# Nanobody replacements against 4a-hydroxytetrahydrobiopterin dehydratase

Target, from Actinomycetes (possibly one domain of the enzyme): MADELTPLTDPEIDERLKDLPGWSRAGDEITRTFSIRYHGGVALIVHVADIERLIGHHADIDLRRGSVRFGITTHDVGHKLTEADFDLARRIDGVAAAHGAV

Starting nanobody, numbered sequentially: EVQLVESGGGLVQAGGSLRLSCAASGRTFSILPMGWFRQAPGKERTFVARIVWESGITYYADSVKGRFTISRDNAKNTVYLQMNSLKPEDTAIYYCAAELEYGSSGGYDYWGQGTQVTVSS

Predicted structure:
């Protein structure tokens, strides 16, 4: 089942964000910052990175003491938001929950 | 340095099929996804399809989903684009592109020279 890489409209983006509490839009990027102890953040990033390698879609990741930030956009279509960005966000949320990140 | 060479373009009637090939050579060990883009006369180059090298997961633009299939041959470092049910609006120069693991240019770091596909009505 192939994913579609088509830029979403503003209403379509707003609709998807309703189902992703904690994620917000900043221009043509969606982002979320999780609270997690440093070494928990390292483990979270490794797990997310493995998923990203498999699906071929990547977030910008910032690790700091006490937090990890993810930012997602689709470069294939000129750094616009697509369904692939929201799919990765949902996967990140699942991994973060498993790692106790809030 | 990676080199990408497309082949398989040509003239075809609407409803017909073509298969494009993109052979990668050089330092291919750093290539992750490969993809196809197209540029119609006077238009910007637009995304067509992408394949993740190891997993084989594919992505498509809405305009080609269901008609085009991207695939790969790992042993030959070659990516294919099977284009079925071609329409005049598919007329374009088709470019193969490759993303490096550590690329910095907004995704795709290497591009082929392009191959012309012309779909007559």
């Amino acid at each position: 089942m192939a994913d579609e890489l088509t830029p979403l409209t503003d209403p379509e983006i707003d609709e998807r964000l309703k189902d992703l509490p904690g994620w917000s839009r900043a221009g043509d990027e969606i982002t979320r910052t999780f609270s997690i102890r440093y070494h928990g953040g390292v483990a979270l990033i490794v797990h997310v990175a493995d998923i990203e390698r498999l699906i071929g879609h990547h977030a910008d990741i910032d690790l700091r003491r006490g937090s990890v930030r993810f930012g997602i956009t689709t470069h294939d279509v000129g750094h616009k938001l697509t369904e692939a960005d929201f799919d990765l966000a949902r996967r990140i949320d699942g991994v973060a929950a498993a790692h106790g990140a809030v | 340095e990676v080199q990408l060479v497309e082949s398989g373009g040509g003239l075809v009637q609407a409803g017909g099929s073509l298969r494009l090939s993109c052979a990668a050579s050089g330092r291919t060990f750093s290539i992750l996804p490969m993809g196809w883009f197209r540029q119609a006369p006077g238009k910007e180059r637009t995304f067509v399809a992408r394949i993740v090298w190891e997993s084989g997961i594919t992505y498509y633009a809405d305009s080609v989903k269901g008609r085009f299939t991207i695939s790969r041959d790992n042993a030959k470092n070659t990516v294919y684009l099977q284009m079925n049910s071609l329409k005049p609006e598919d007329t374009a120069i088709y470019y193969c592109a490759a993303e490096l693991e550590y690329g910095s240019s907004g995704g795709y770091d290497y591009w082929g020279q392009g191959t012309q596909v012309t779909v007559s009505s």

The site spans the target's N-terminal stretch, a helix end and loop from Arg53 to His58, and a loop from His75 to Val77. Nothing has been assayed: all structures and binding effects are model predictions.

## CDR1, CDR2 and CDR3 around the target's helix end

The first step combines P33L and I57Y, and predicted affinity rises over the starting nanobody. In CDR1, Leu33 rests on target Gly56, whereas proline has no steady contact. In CDR2, Tyr57 lies against target Ile55, as isoleucine does. Binder Arg50 gains a hydrogen bond to target His57, Glu101 takes over Glu54's salt bridge to target Arg53, and Val52 loses its packing on Gly56. Neither replacement can be credited alone, and both enter the working design.

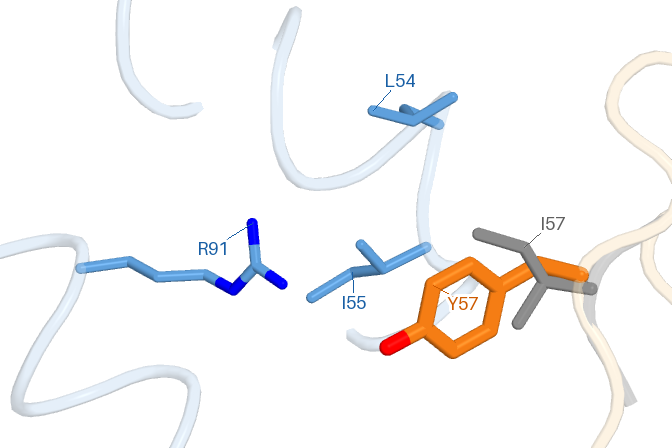
I57Y beside target Leu54, Ile55 and Arg91, with the old side chain gray, the new one orange and target residues blue. In every panel, a dashed line is a polar contact in that particular model; some don't hold up in repeat predictions, and the text doesn't count them.

E101D, in CDR3, is predicted to be equivalent to the working design. The shorter aspartate loses the salt bridge to target Arg53, suggesting that this pairing contributes little. Glu101 stays.

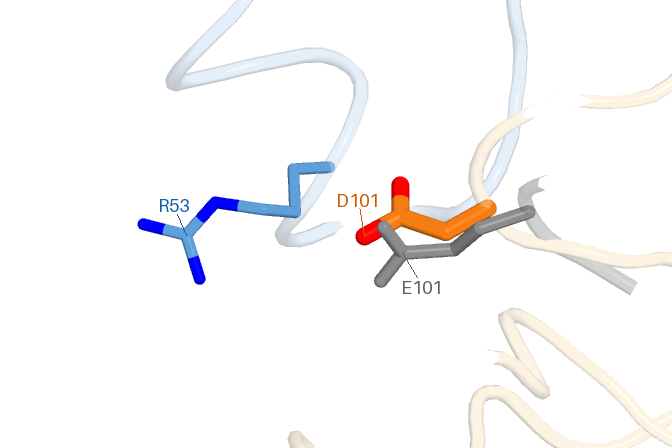
E101D with target Arg53.

From what the model says, Y57L likely leaves binding about unchanged. Leucine still covers target Ile55, while binder Arg50 and Val52 pick up contacts with target Leu5 and Gly56, respectively. An aromatic ring seems optional here, but Tyr57 is retained.

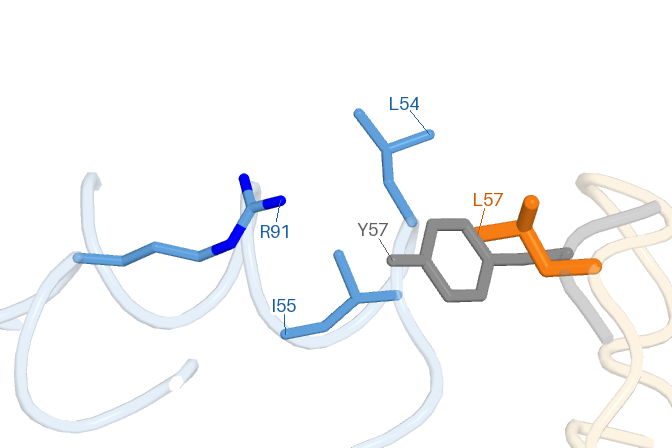
Y57L near target Leu54, Ile55 and Arg91.

With V52Q and E101W together, predicted affinity falls. Where valine only grazes the target, Gln52 hydrogen-bonds to the Arg53 backbone and presses against Arg53 and Gly56. Trp101 trades the salt bridge for packing on that same arginine. The added contacts do not explain the decline, and the pair is dropped.

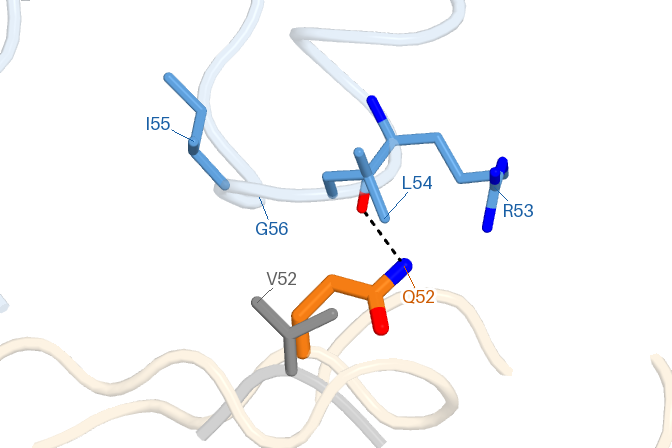
V52Q alongside target Arg53, Leu54, Ile55 and Gly56.

E101L comes out equivalent to the working design in the prediction. Like aspartate, leucine has no steady partner, another sign that the bridge to target Arg53 is dispensable. The working design is unchanged.

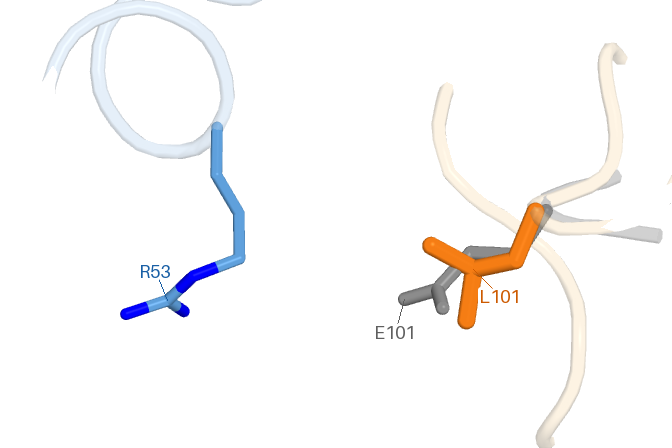
E101L with target Arg53.

According to the model, L33I likely enhances binding. Both isomers sit on target Gly56, and binder Arg50 now also lies against target Leu5. Glycine leaves its backbone accessible, and isoleucine's branching may fit that surface better. Ile33 is carried forward.

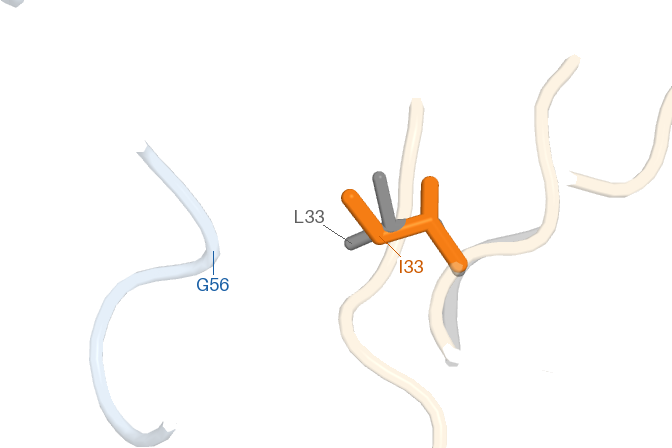
L33I beside target Gly56.

For the I33N and V52I variant, predicted affinity falls sharply, and the model cannot place the nanobody reliably. A polar amide replaces the hydrocarbon covering target Gly56, while position 52 grows right beside it. Either could be responsible, and neither is kept.

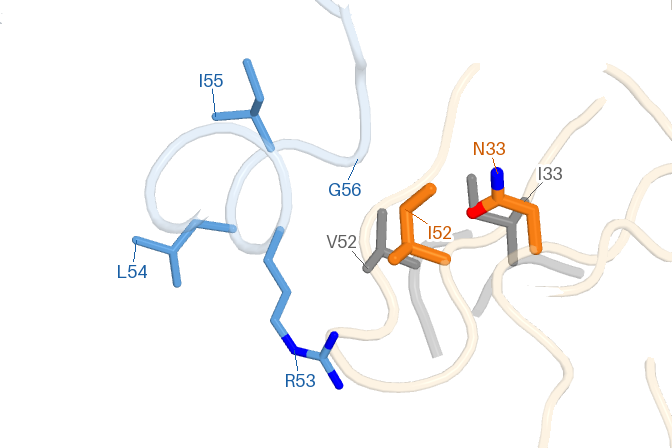
V52I and I33N with target Arg53, Leu54, Ile55 and Gly56.

## CDR2 between the target's loops and N-terminus

R50E with S55R is predicted to be much weaker than the working design, with no dependable binding geometry. Binder Arg50 normally forms a salt bridge with target Asp76, hydrogen-bonds to His57 and the Gly56 backbone, and touches Leu5. Glutamate would face Asp76 with a like charge. However, Arg55 also replaces a serine bonded to the backbone of target Leu54, so the cause is unresolved. Both are discarded.

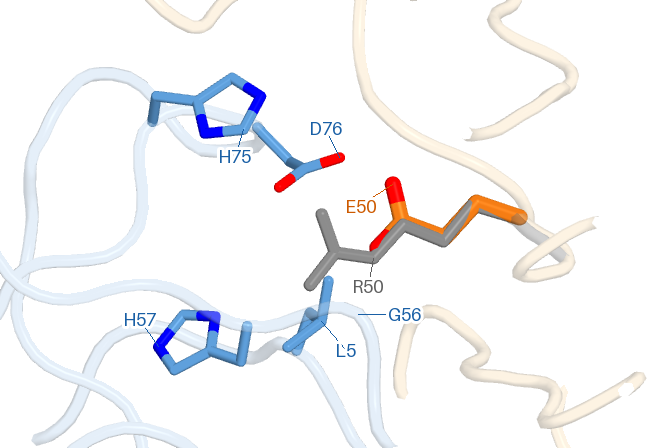
R50E laid onto the earlier design's pose, with target Leu5, Gly56, His57 and Asp76.

The model says R50V plus G106A likely diminishes binding greatly, again leaving the placement uncertain. Valine offers neither arginine's charge nor its hydrogen bonds. Since Gly106 in CDR3 only brushes target His75, position 50 is the likelier culprit, though alanine could also restrict the loop. Arg50 and Gly106 remain.

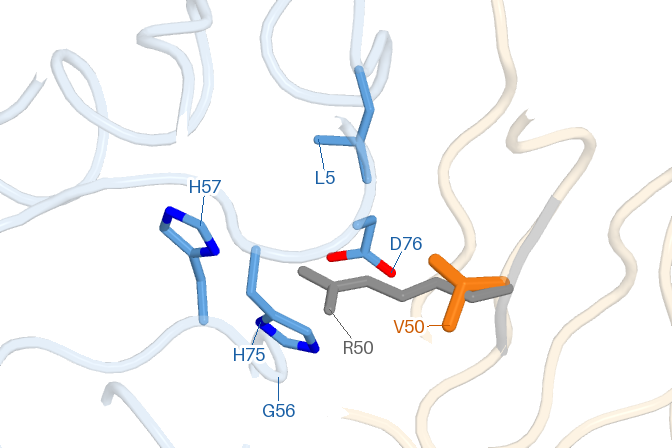
R50V laid onto the earlier design's pose, with target Leu5, Gly56, His57 and Asp76.

Combining T58N and Y59M lowers predicted affinity. Position 58 scarcely reaches target Asp3 either way. Binder Tyr59 lies against target Asp3, Leu5 and Ile55 and hydrogen-bonds to the Ile55 backbone. Methionine keeps Asp3 and Leu5 and reaches Ala84, but loses Ile55 entirely, and Arg50's bond to target His57 also disappears. Losing tyrosine is the plausible cause, and the pair is set aside.

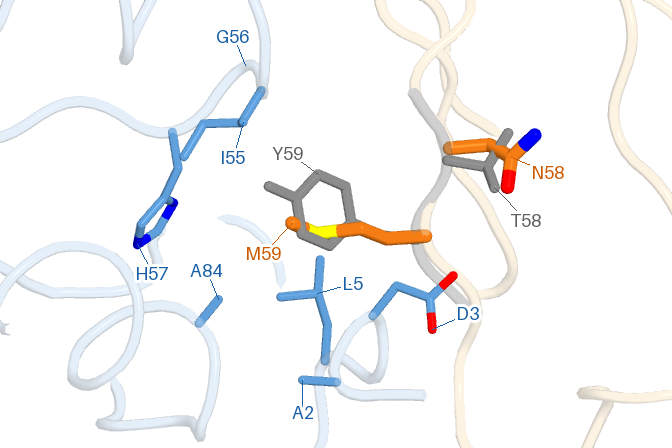
Y59M and T58N near target Asp3, Leu5, Ile55 and Ala84.

I33A with Y57I is computed as equivalent to the working design. Ala33 lets go of target Gly56, and Ile57 touches Leu54 instead of Ile55. Binder Val52 moves onto Gly56 and Leu32 onto target His58, while Arg50 loses its His57 bond and its packing on Leu5 and Asp76. Gains may offset losses, and Ile33 and Tyr57 stay.

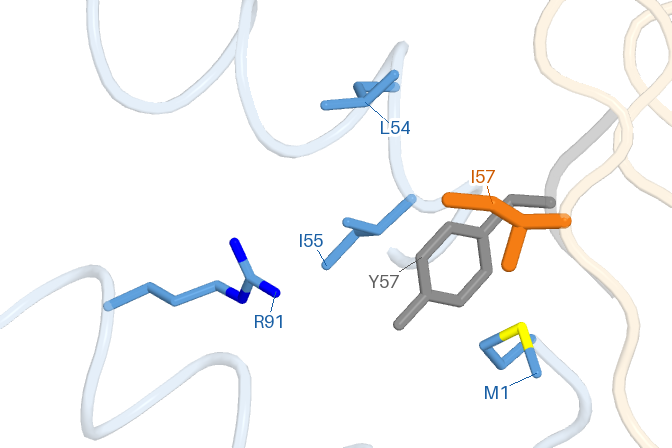
Y57I with target Met1, Leu54, Ile55 and Arg91.

By the model's account, Y59H with E101L likely diminishes binding. Histidine keeps target Asp3 and Leu5 but, like methionine, loses Ile55, and Arg50's bond to His57 goes too. Leu101 gives up the bridge to target Arg53, which looked harmless earlier, so suspicion falls on His59. Neither replacement is adopted.

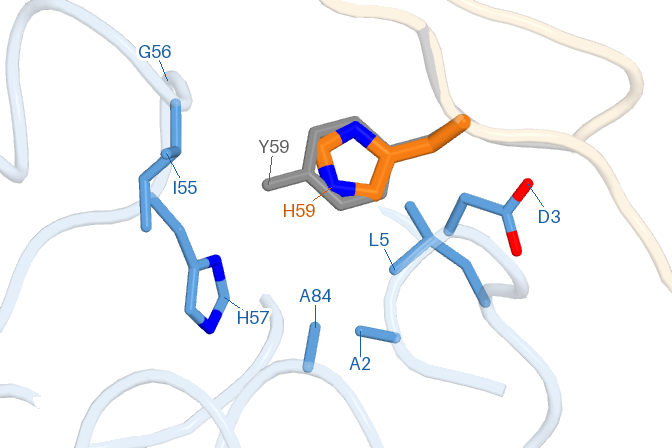
Y59H near target Asp3, Leu5 and Ile55.

## CDR3 and CDR2 along the His75 loop and helix end

For the Y57I and E99K variant, predicted affinity drops steeply. Ile57 again shifts to target Leu54, with Val52 settling on Gly56. In CDR3, Lys99 loses glutamate's hydrogen bond to target His75 and only skims His58, while binder Tyr108 comes off His75. Y57I was tolerated alongside I33A, so the charge reversal is the stronger suspect. The pair is rejected.

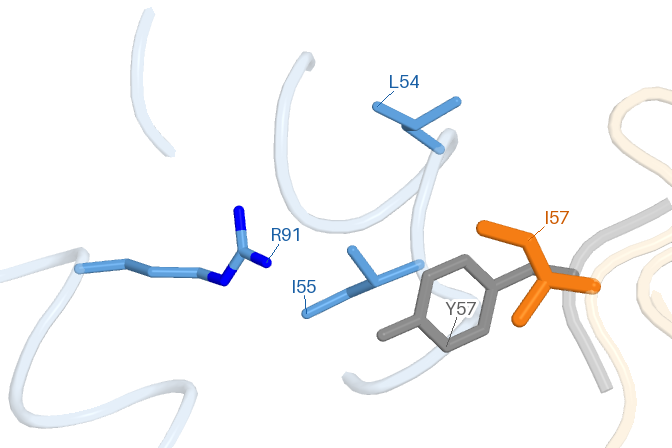
Y57I beside target Leu54, Ile55 and Arg91.

E99S alone is predicted to be weaker than the working design. Serine makes no steady contact, and Tyr108 again loses its packing on target His75. Glu99, which stays, apparently both bonds to that histidine and helps seat the tyrosine.

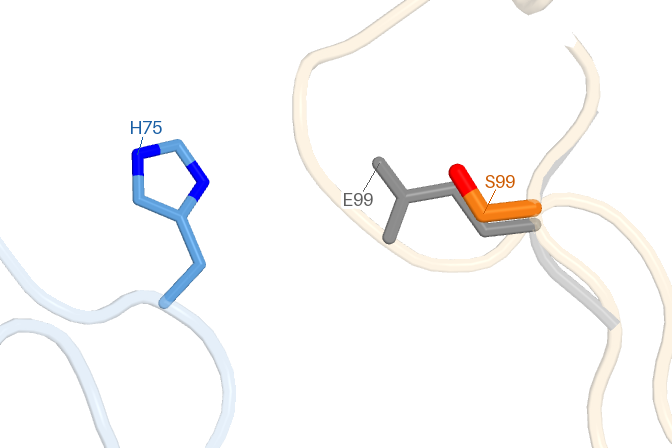
E99S with target His75.

From the model, R50K with V52A likely enhances binding. Lys50 preserves the salt bridge to target Asp76, the Gly56 backbone bond and the Leu5 contact, but not the bond to His57. Ala52, like valine, hardly meets the target, and binder Asp62 loses a backbone hydrogen bond to target Thr6. These contacts do not account for the gain, though smaller side chains might ease crowding. Both join the working design.

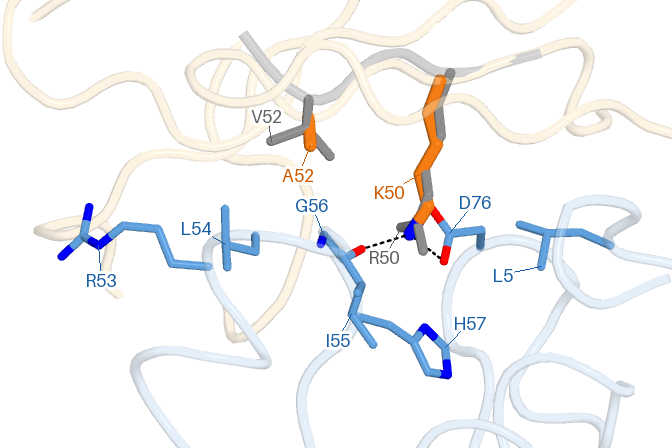
R50K and V52A with target Leu5, Arg53 through His57, and Asp76.

For the K50L variant, predicted affinity plunges, and no trustworthy complex emerges. Leucine can neither pair with target Asp76 nor donate a side-chain hydrogen bond to the Gly56 backbone. This single replacement indicates that hydrophobic bulk cannot stand in for the charged group, so Lys50 stays.

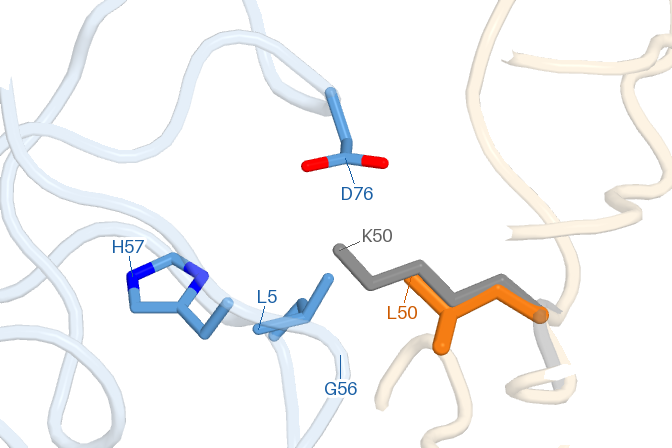
K50L laid onto the earlier design's pose, with target Leu5, Gly56, His57 and Asp76.

S55D is computed to be weaker than the working design. Aspartate still touches target Leu54 but loses the hydrogen bond to its backbone, probably because a carboxylate cannot donate one as serine's hydroxyl can. Ser55 is retained.

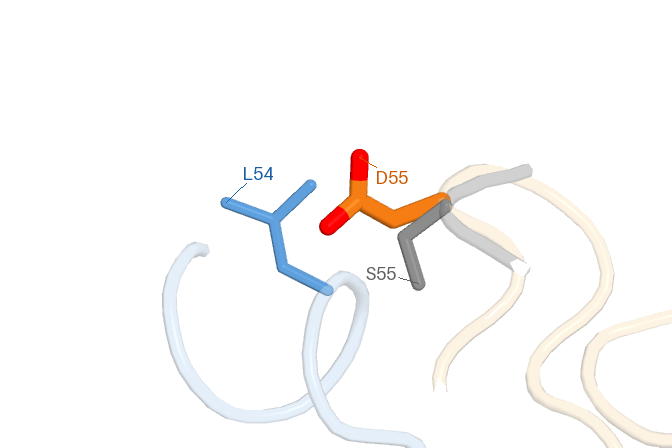
S55D beside target Leu54.

The model indicates that K50E with E99S likely diminishes binding severely, leaving no credible placement. Glutamate would put negative charge opposite target Asp76, and Ser99 removes the group that bonds to His75. E99S was already unfavorable alone, and the charge reversal probably deepens the loss. Neither is kept.

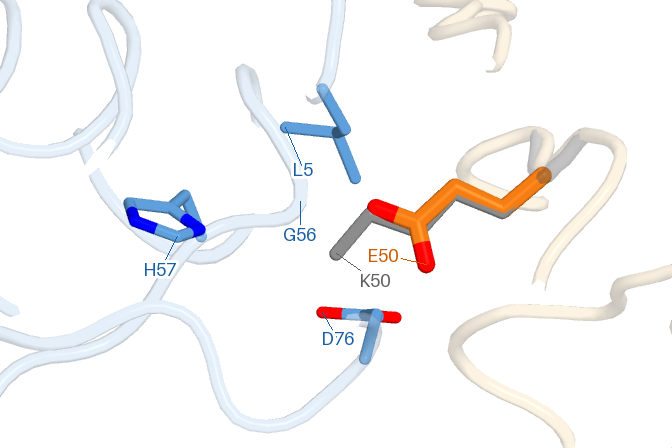
K50E laid onto the earlier design's pose, with target Leu5, Gly56, His57 and Asp76.

## The whole interface

The best design carries P33I, R50K, V52A and I57Y. It is predicted to bind far better than the start, with a confidently modelled interface.

Final sequence: EVQLVESGGGLVQAGGSLRLSCAASGRTFSILIMGWFRQAPGKERTFVAKIAWESGYTYYADSVKGRFTISRDNAKNTVYLQMNSLKPEDTAIYYCAAELEYGSSGGYDYWGQGTQVTVSS

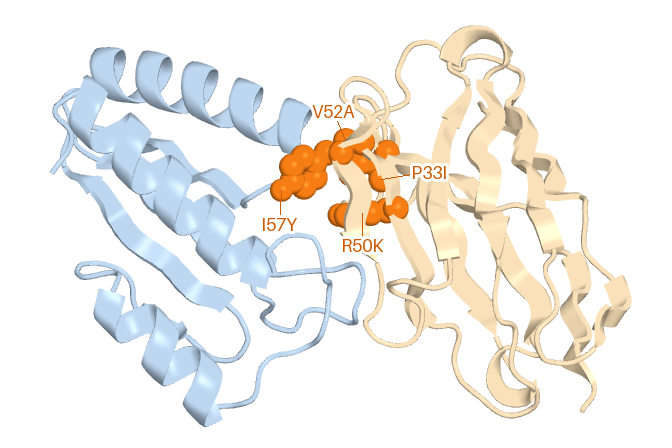
The final complex, with the target pale blue, the binder pale orange and side chains that differ from the start as orange spheres.

The predictions favor lysine or arginine at binder position 50, pairing with target Asp76 and bonding to the Gly56 backbone. They also favor Glu99 with Tyr108 at target His75, a hydroxyl at 55 for the Leu54 backbone, and Ile33 over Gly56. Tyr59, reaching from the target's N-terminus to Ile55, looks worth keeping, although it was only replaced in pairs.

The framework contributes contacts that no step tests. Phe47 covers target Leu5, Asp76 and Val77, Tyr60 makes backbone bonds with Asp3 and Leu5, and Lys65 forms a salt bridge with Asp3.

Position 57 accepts tyrosine or leucine, and 101 tolerates losing its salt bridge. Paired replacements tentatively favor a small residue at 52. Above all, the predictions argue against a hydrophobic or acidic residue at 50, and also against aspartate at 55 and giving up Glu99.